Side-chain changes in a minibinder against a Schistosoma ADF-H domain

A methionine on a helix, with two leucines nearby, marked the middle of the binding site on the target, an ADF-H domain-containing protein from Schistosoma. All structures were modelled, and every effect on binding is an estimate that no experiment has tested.

Target sequence: MNSGVKCHSSCLVAYNDLKMHKKHRYVLLHIDGGGEVRILKEAKREATYEDFRNDMIEAMKLGDGRYVVYDYEYPNKTTDLFFIMWTPRNLSLLKNMVYASTMCCIKCQFQGVKHTLEAHDLEDISEERFIEVGKQNRLC

Starting binder, 88 residues: GPMTFEEIIARLILAALRGEDVAAKVRRLTPDELAALAEYEPLPDEELRREILFQIEGFARVYRTPESARRQVSWTEAALERVEARRQ

The binder's fourth helix lay against that methionine, target M97, with the first and fifth helices also touching the site. Each candidate changed binder residues in the reference, the best design up to that point, and was compared with it.

Candidate 1 was Q55R+V62I+R71Y+L80Q. Q55 had rested on target M97 and S101, V62 on target A100, M103 and E118, and R71 had formed a salt bridge with target D124; L80 had no regular partner. The set was computed to be strongly unfavorable. No reliable pose emerged, and the cost could not be assigned to any one change.

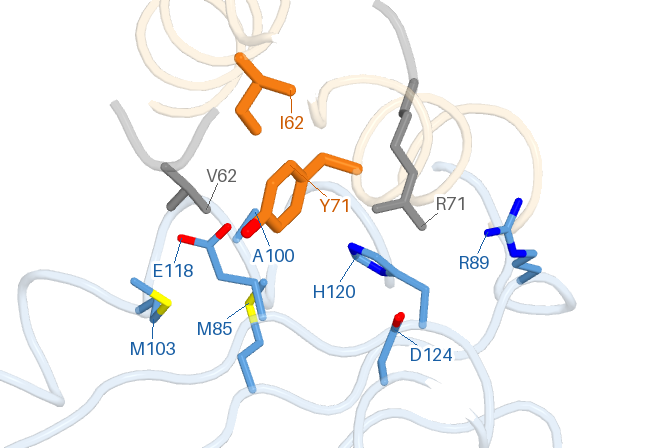
V62I and R71Y overlaid on the earlier pose near target A100, M103, R89 and D124, with old side chains gray, new ones orange and target residues blue. The close-ups each come from a single predicted structure, whose polar contacts are dashed; the text goes by what most predictions agree on, which may be fewer bonds.

Candidate 2 was F54D+F59A+W75G. F54 had made no steady contact, F59 had covered target N96, M97 and A100, and W75 had lain against target R89 and N96, hydrogen-bonding to the R89 backbone. Computed binding went down sharply, leaving no dependable pose. Removing three aromatic rings probably stripped away too much packing surface.

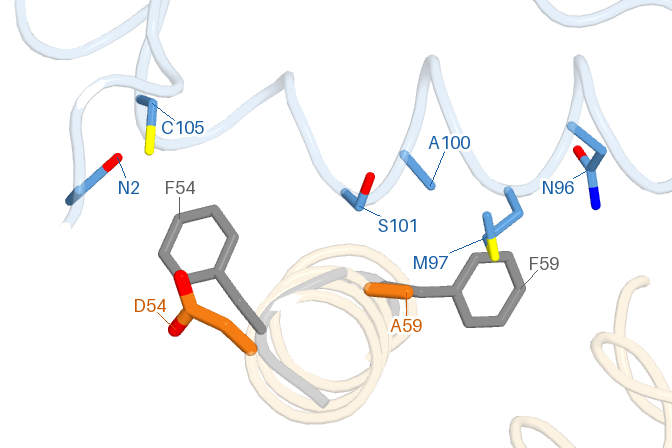
F59A and F54D overlaid on the earlier pose near target N96, M97, A100 and S101.

Candidate 3 was Q55F+I56V+T76R. Q55 and I56 had both touched target M97, while T76 in the fifth helix had grazed target L93. The binder was predicted to bind much worse and could not be placed with confidence. A ring at 55 or a charge beside the leucine may have fitted poorly.

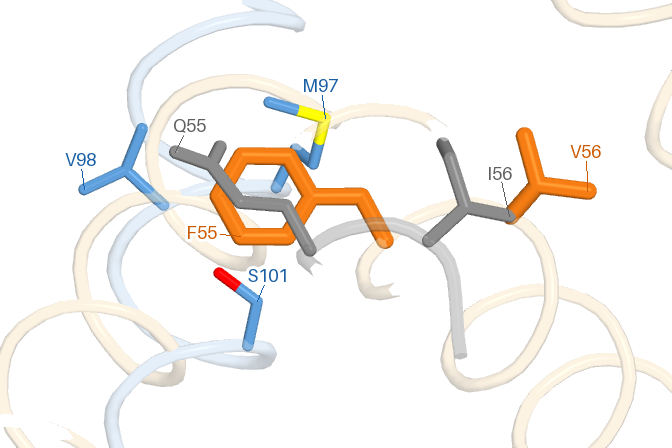
Q55F and I56V overlaid on the earlier pose beside target M97, V98 and S101.

Candidate 4 was E6Q+R50H+Y63F. E6 had brushed target L93, R50 had met target M1, and Y63, in a loop, had rested on target A100 and H120. The modelled interface deteriorated badly. With no trustworthy pose, the contacts offered no explanation for so large an effect.

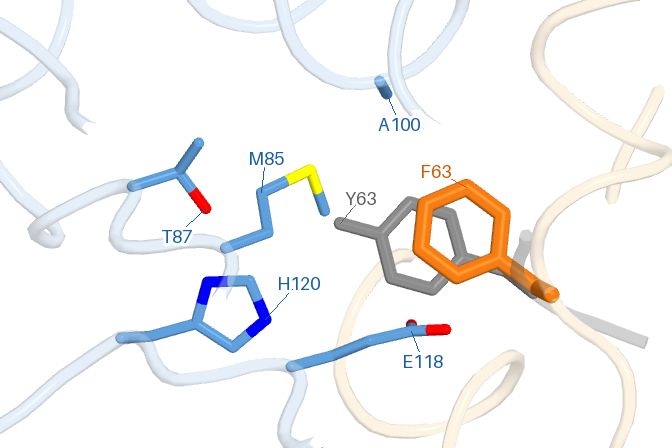
Y63F near target A100, E118 and H120.

Candidate 5 was F54P+Q55H+V62A, all in the fourth helix. F54 had lacked a steady partner, Q55 had met target M97 and S101, and V62 had touched target A100, M103 and E118. Computed binding fell steeply, and the pose became uncertain. Proline lacks the backbone NH that a helix needs and could have distorted this one, while alanine offered less packing than valine.

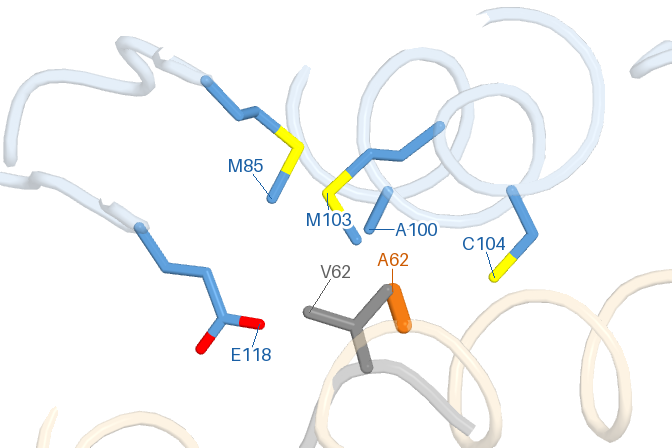
V62A near target A100, M103 and E118.

Candidate 6 was F54W alone, at a position where phenylalanine had made no lasting contact. The change was computed to be favorable, and this became the reference. W54 packed against target S3, S101 and C105. The larger indole ring apparently reached across to both the target's N-terminal segment and its helix.

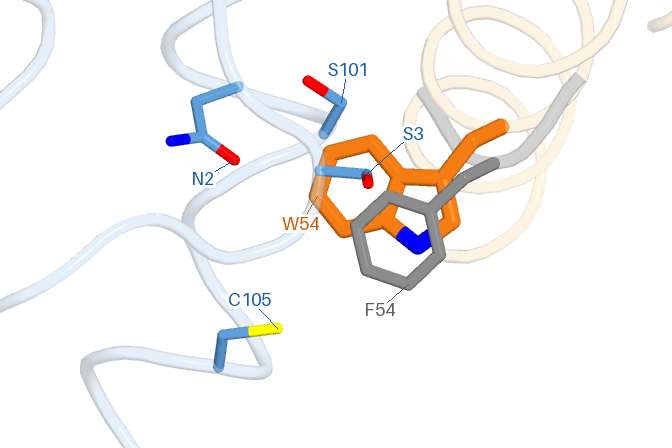
F54W among target N2, S3, S101 and C105.

Candidate 7 was W54A+F59L+W75L. W54 had touched target S3, S101 and C105, F59 target N96, M97 and A100, and W75, in this reference, target R89 and H120. Predicted binding was far worse, with no convincing pose. As in candidate 2, smaller side chains at these three positions probably left too little surface to hold the target.

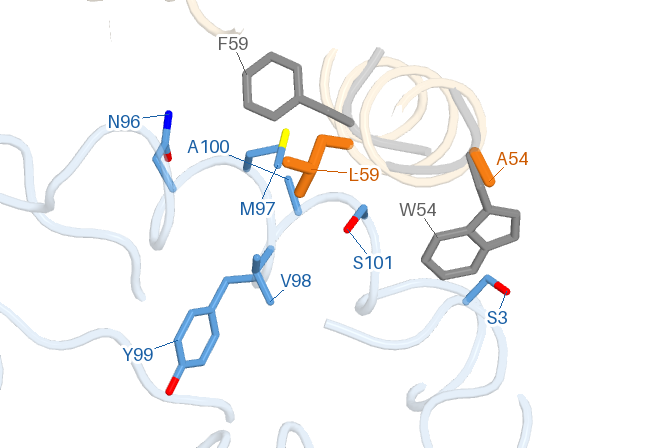
F59L and W54A overlaid on the earlier pose near target S3, M97, A100 and S101.

Candidate 8 was I13T+E41Q+Q55D+V62A. I13 in the first helix had touched target M97, and E41 had no steady partner. Q55 had packed on target M97 and hydrogen-bonded to target S101, while V62 had adjoined target M103. The combination was computed to be highly unfavorable and gave no settled pose. Threonine and aspartate may have been too short and polar to cover the methionine.

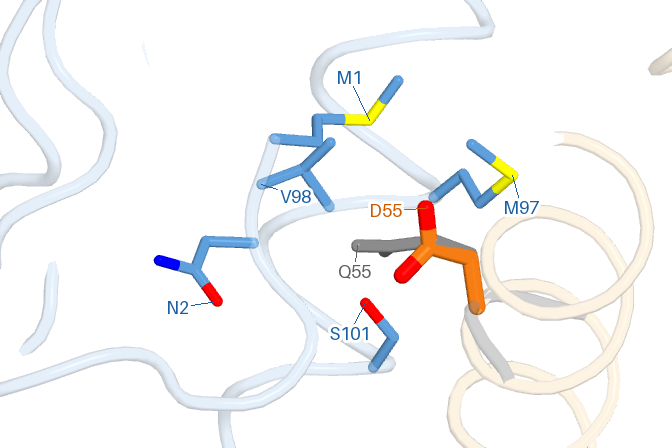
Q55D overlaid on the earlier pose near target M97, V98 and S101.

Candidate 9 was Y40T+Q55E+V62A. Y40 in the third helix had covered target L94, Q55 had bonded to target S101, and V62 had sat against target A100 and M103. The modelled interface deteriorated severely, and placement was unreliable. Lost packing or a charge beside target M97 could have been responsible. V62A had now appeared in three poor candidates, though never alone.

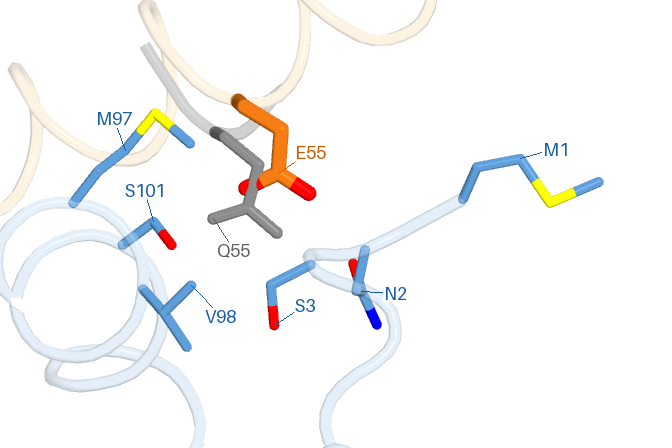
Q55E near target M97, V98 and S101.

Candidate 10 was Y40F+E51Q+Y63L. Y40 had touched target L94, and Y63 target A100 and H120. E51 had lain against target M1 and N2, hydrogen-bonding to the backbone of N2 and S3. Computed binding dropped a long way. No firm pose remained to show whether the lost hydroxyls, ring or charge mattered most.

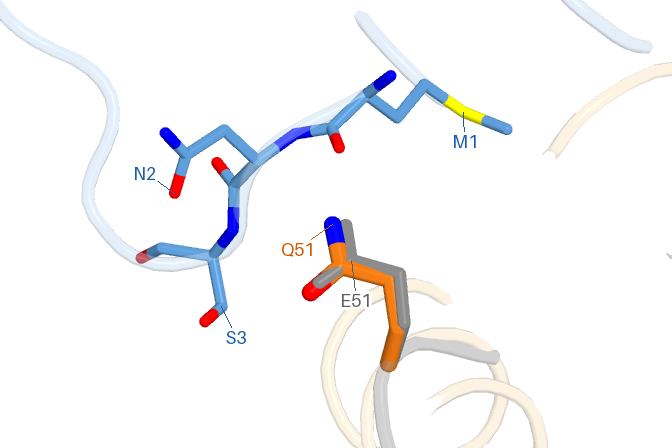
E51Q overlaid on the earlier pose beside target M1, N2 and S3.

Candidate 11 was W75E alone, replacing a ring that had rested on target R89 and H120. It was predicted to bind much worse and had no credible pose. Glutamate can pair with arginine, but in this background that possibility apparently did not make up for the tryptophan's broad surface.

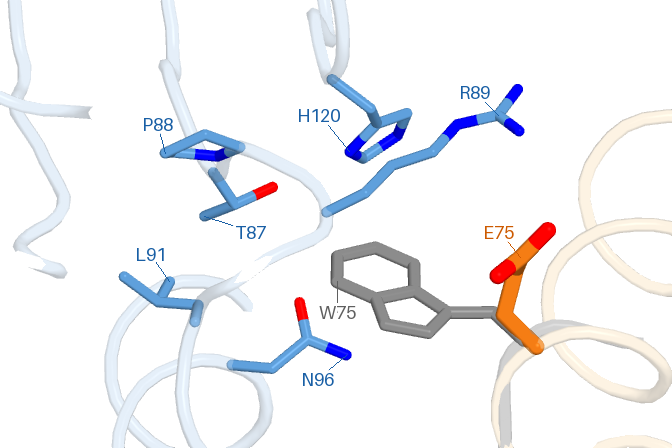
W75E overlaid on the earlier pose near target R89, N96 and H120.

Candidate 12 was E51D+V62L+W75G. E51 had bonded to the target's N-terminal backbone, V62 had touched target A100, M103 and E118, and W75 target R89 and H120. The set was computed to be very unfavorable. The binder took a different pose, with D51 lacking steady contact, L62 on target G34, and G75 skimming target A100 and S101. Altering three separate anchors probably undid the original fit.

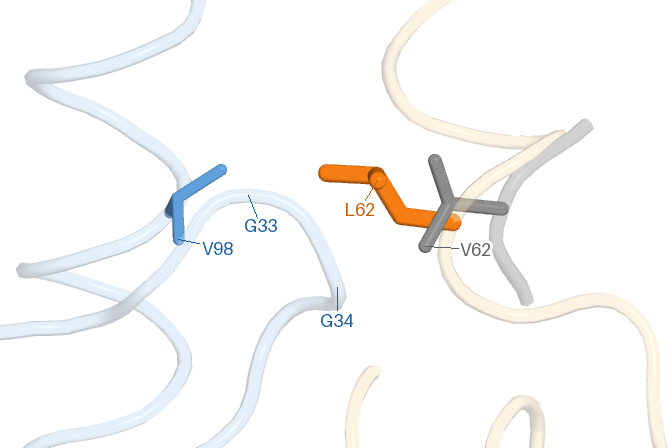
V62L near target G33, G34 and V98, with the old binder overlaid on the new pose.

Candidate 13 was T76L alone, where threonine had only grazed target L93. Computed binding went down greatly, and no pose was well supported. Leucine against leucine seemed chemically reasonable, and the contacts did not explain the loss; there may have been little room for a longer side chain.

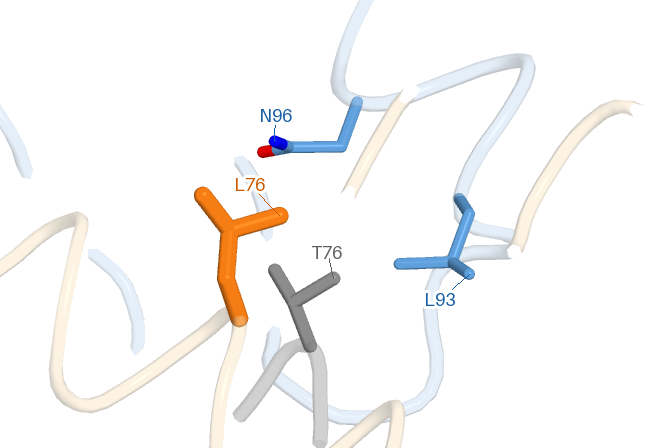
T76L beside target L93 and N96.

Candidate 14 was I13L+Q55L+Y63L+T76W. I13 and Q55 had touched target M97, with Q55 also bonding to target S101; Y63 had met target A100 and H120, and T76 had brushed target L93. The modelled interface deteriorated markedly. In a shifted pose, L13, L55 and W76 all reached target M97, but the bond from 55 to S101 and the bond from E51 to target N2 vanished, and L63 hardly met the target. Extra hydrophobic bulk seemingly displaced more useful contacts.

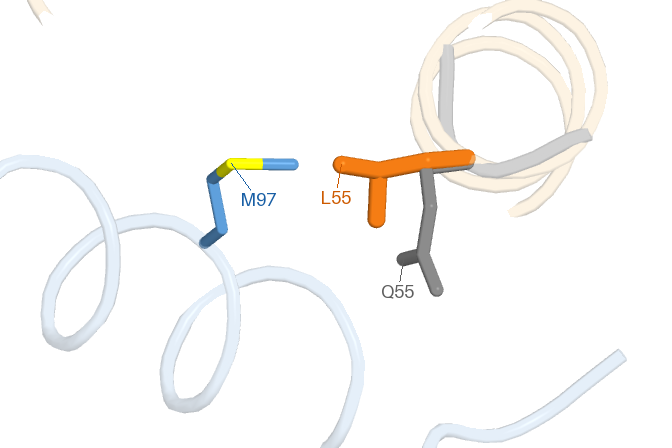
Q55L beside target M97, with the old binder overlaid on the new pose.

Candidate 15 was E51R+Q55H+Q72E+W75E. E51 had bonded to the backbone of target N2 and S3, Q55 to target S101 and Q72 to target N96, while W75 had covered target R89 and H120. This binder was predicted to bind better and became the reference. H55 kept the S101 bond and the M97 packing and added target V98. E75 lay against target R89, while R51 and E72 made only glancing contacts. Histidine's mix of ring and polarity may have helped, as may two acids near an arginine. No single change could be credited, but W75E, so costly alone, evidently depended on its companions.

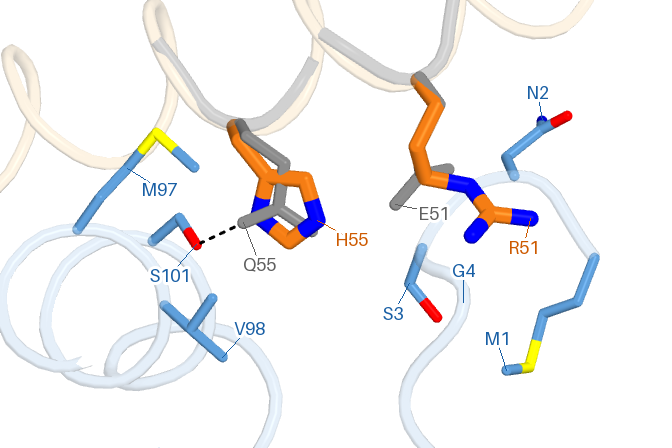
Q55H and E51R near target S3, G4, M97, V98 and S101.

Candidate 16 was I13L+E41I+I56V. I13 had packed on target M97, I56 had by then only grazed it, and E41, in a loop, had no regular partner. Computed binding went up, and all three changes were carried forward. L13 and V56 matched their predecessors' contacts, and I41 lightly touched target L94. Elsewhere, E72 gained a hydrogen bond to target H120, while F59 left target N96 and A79 left target L93. A subtle reseating may have produced the gain.

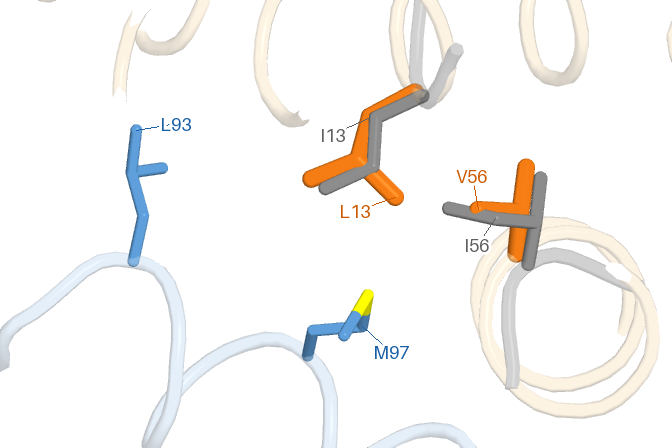
I13L and I56V near target L93 and M97.

Candidate 17 was F5E+V56Q+R71Y. F5 had covered target L94, V56 had brushed target M97, and R71 had formed salt bridges with target D121 and D124 while lying near the like charge of target R89. The modelled interface deteriorated greatly. E5 and Q56 packed on target L94 and M97, and Y71 bonded to target R89, but the E72 salt bridge to R89 was lost, as were the contacts of W54 with target C105 and Y63 with target H120. Polar groups against hydrophobic residues, along with the lost pairings, were plausible causes.

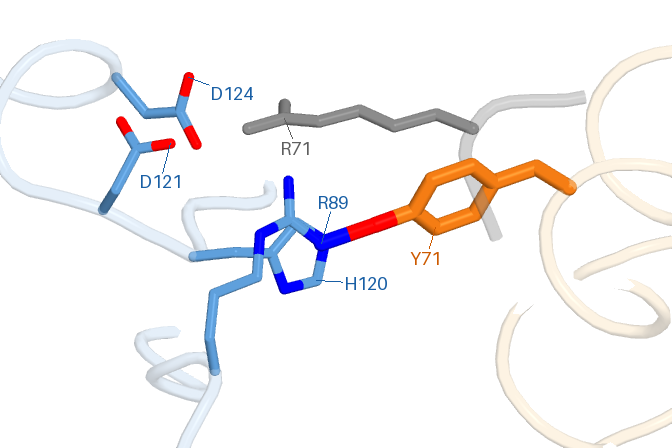
R71Y among target R89, H120, D121 and D124.

Candidate 18 was R71M alone, replacing the arginine that had paired with target D121 and D124 close to target R89. Computed binding was essentially unchanged, and the reference was retained. M71 made no steady contact. The salt bridges had perhaps been offset by repulsion from R89, so their loss alone was unlikely to explain candidate 17.

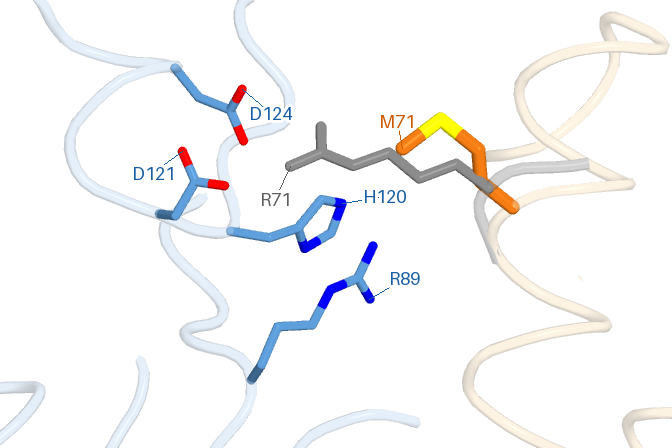
R71M near target R89, D121 and D124.

The best design was candidate 16, which differed from the start by I13L+E41I+E51R+F54W+Q55H+I56V+Q72E+W75E. It was predicted to bind far better than the starting binder, with a confidently modelled interface.

Final binder: GPMTFEEIIARLLLAALRGEDVAAKVRRLTPDELAALAEYIPLPDEELRRRILWHVEGFARVYRTPESARREVSETEAALERVEARRQ

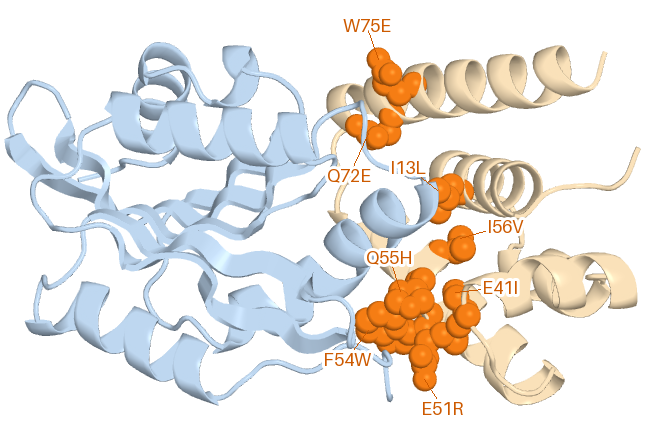
The final complex, with the target pale blue, the binder pale orange and side chains that differ from the start as orange spheres.

The predictions favored hydrophobic cover for the target's helix: binder F5 and Y40 on L94, I9 on L93 and M97, L13 and F59 on M97, and V62 on A100 and M103. Tryptophan at 54, reaching target S3, S101 and C105, was the only gain traced to a single change. Position 55 appeared to suit a side chain that both packed on target M97 and hydrogen-bonded to target S101.

At the polar edges of the final model, binder R51 bonded to the backbone of target S3, Y63 and E72 met target H120, and E72 and E75 adjoined target R89. The charge at binder position 71 appeared dispensable. The predictions disfavored leucine at 76 and glutamate at 75 introduced alone. Less certainly, since these changes came in groups, they argued against shrinking 54, 59 or 62, replacing Y63, and placing acids against target L94 or M97.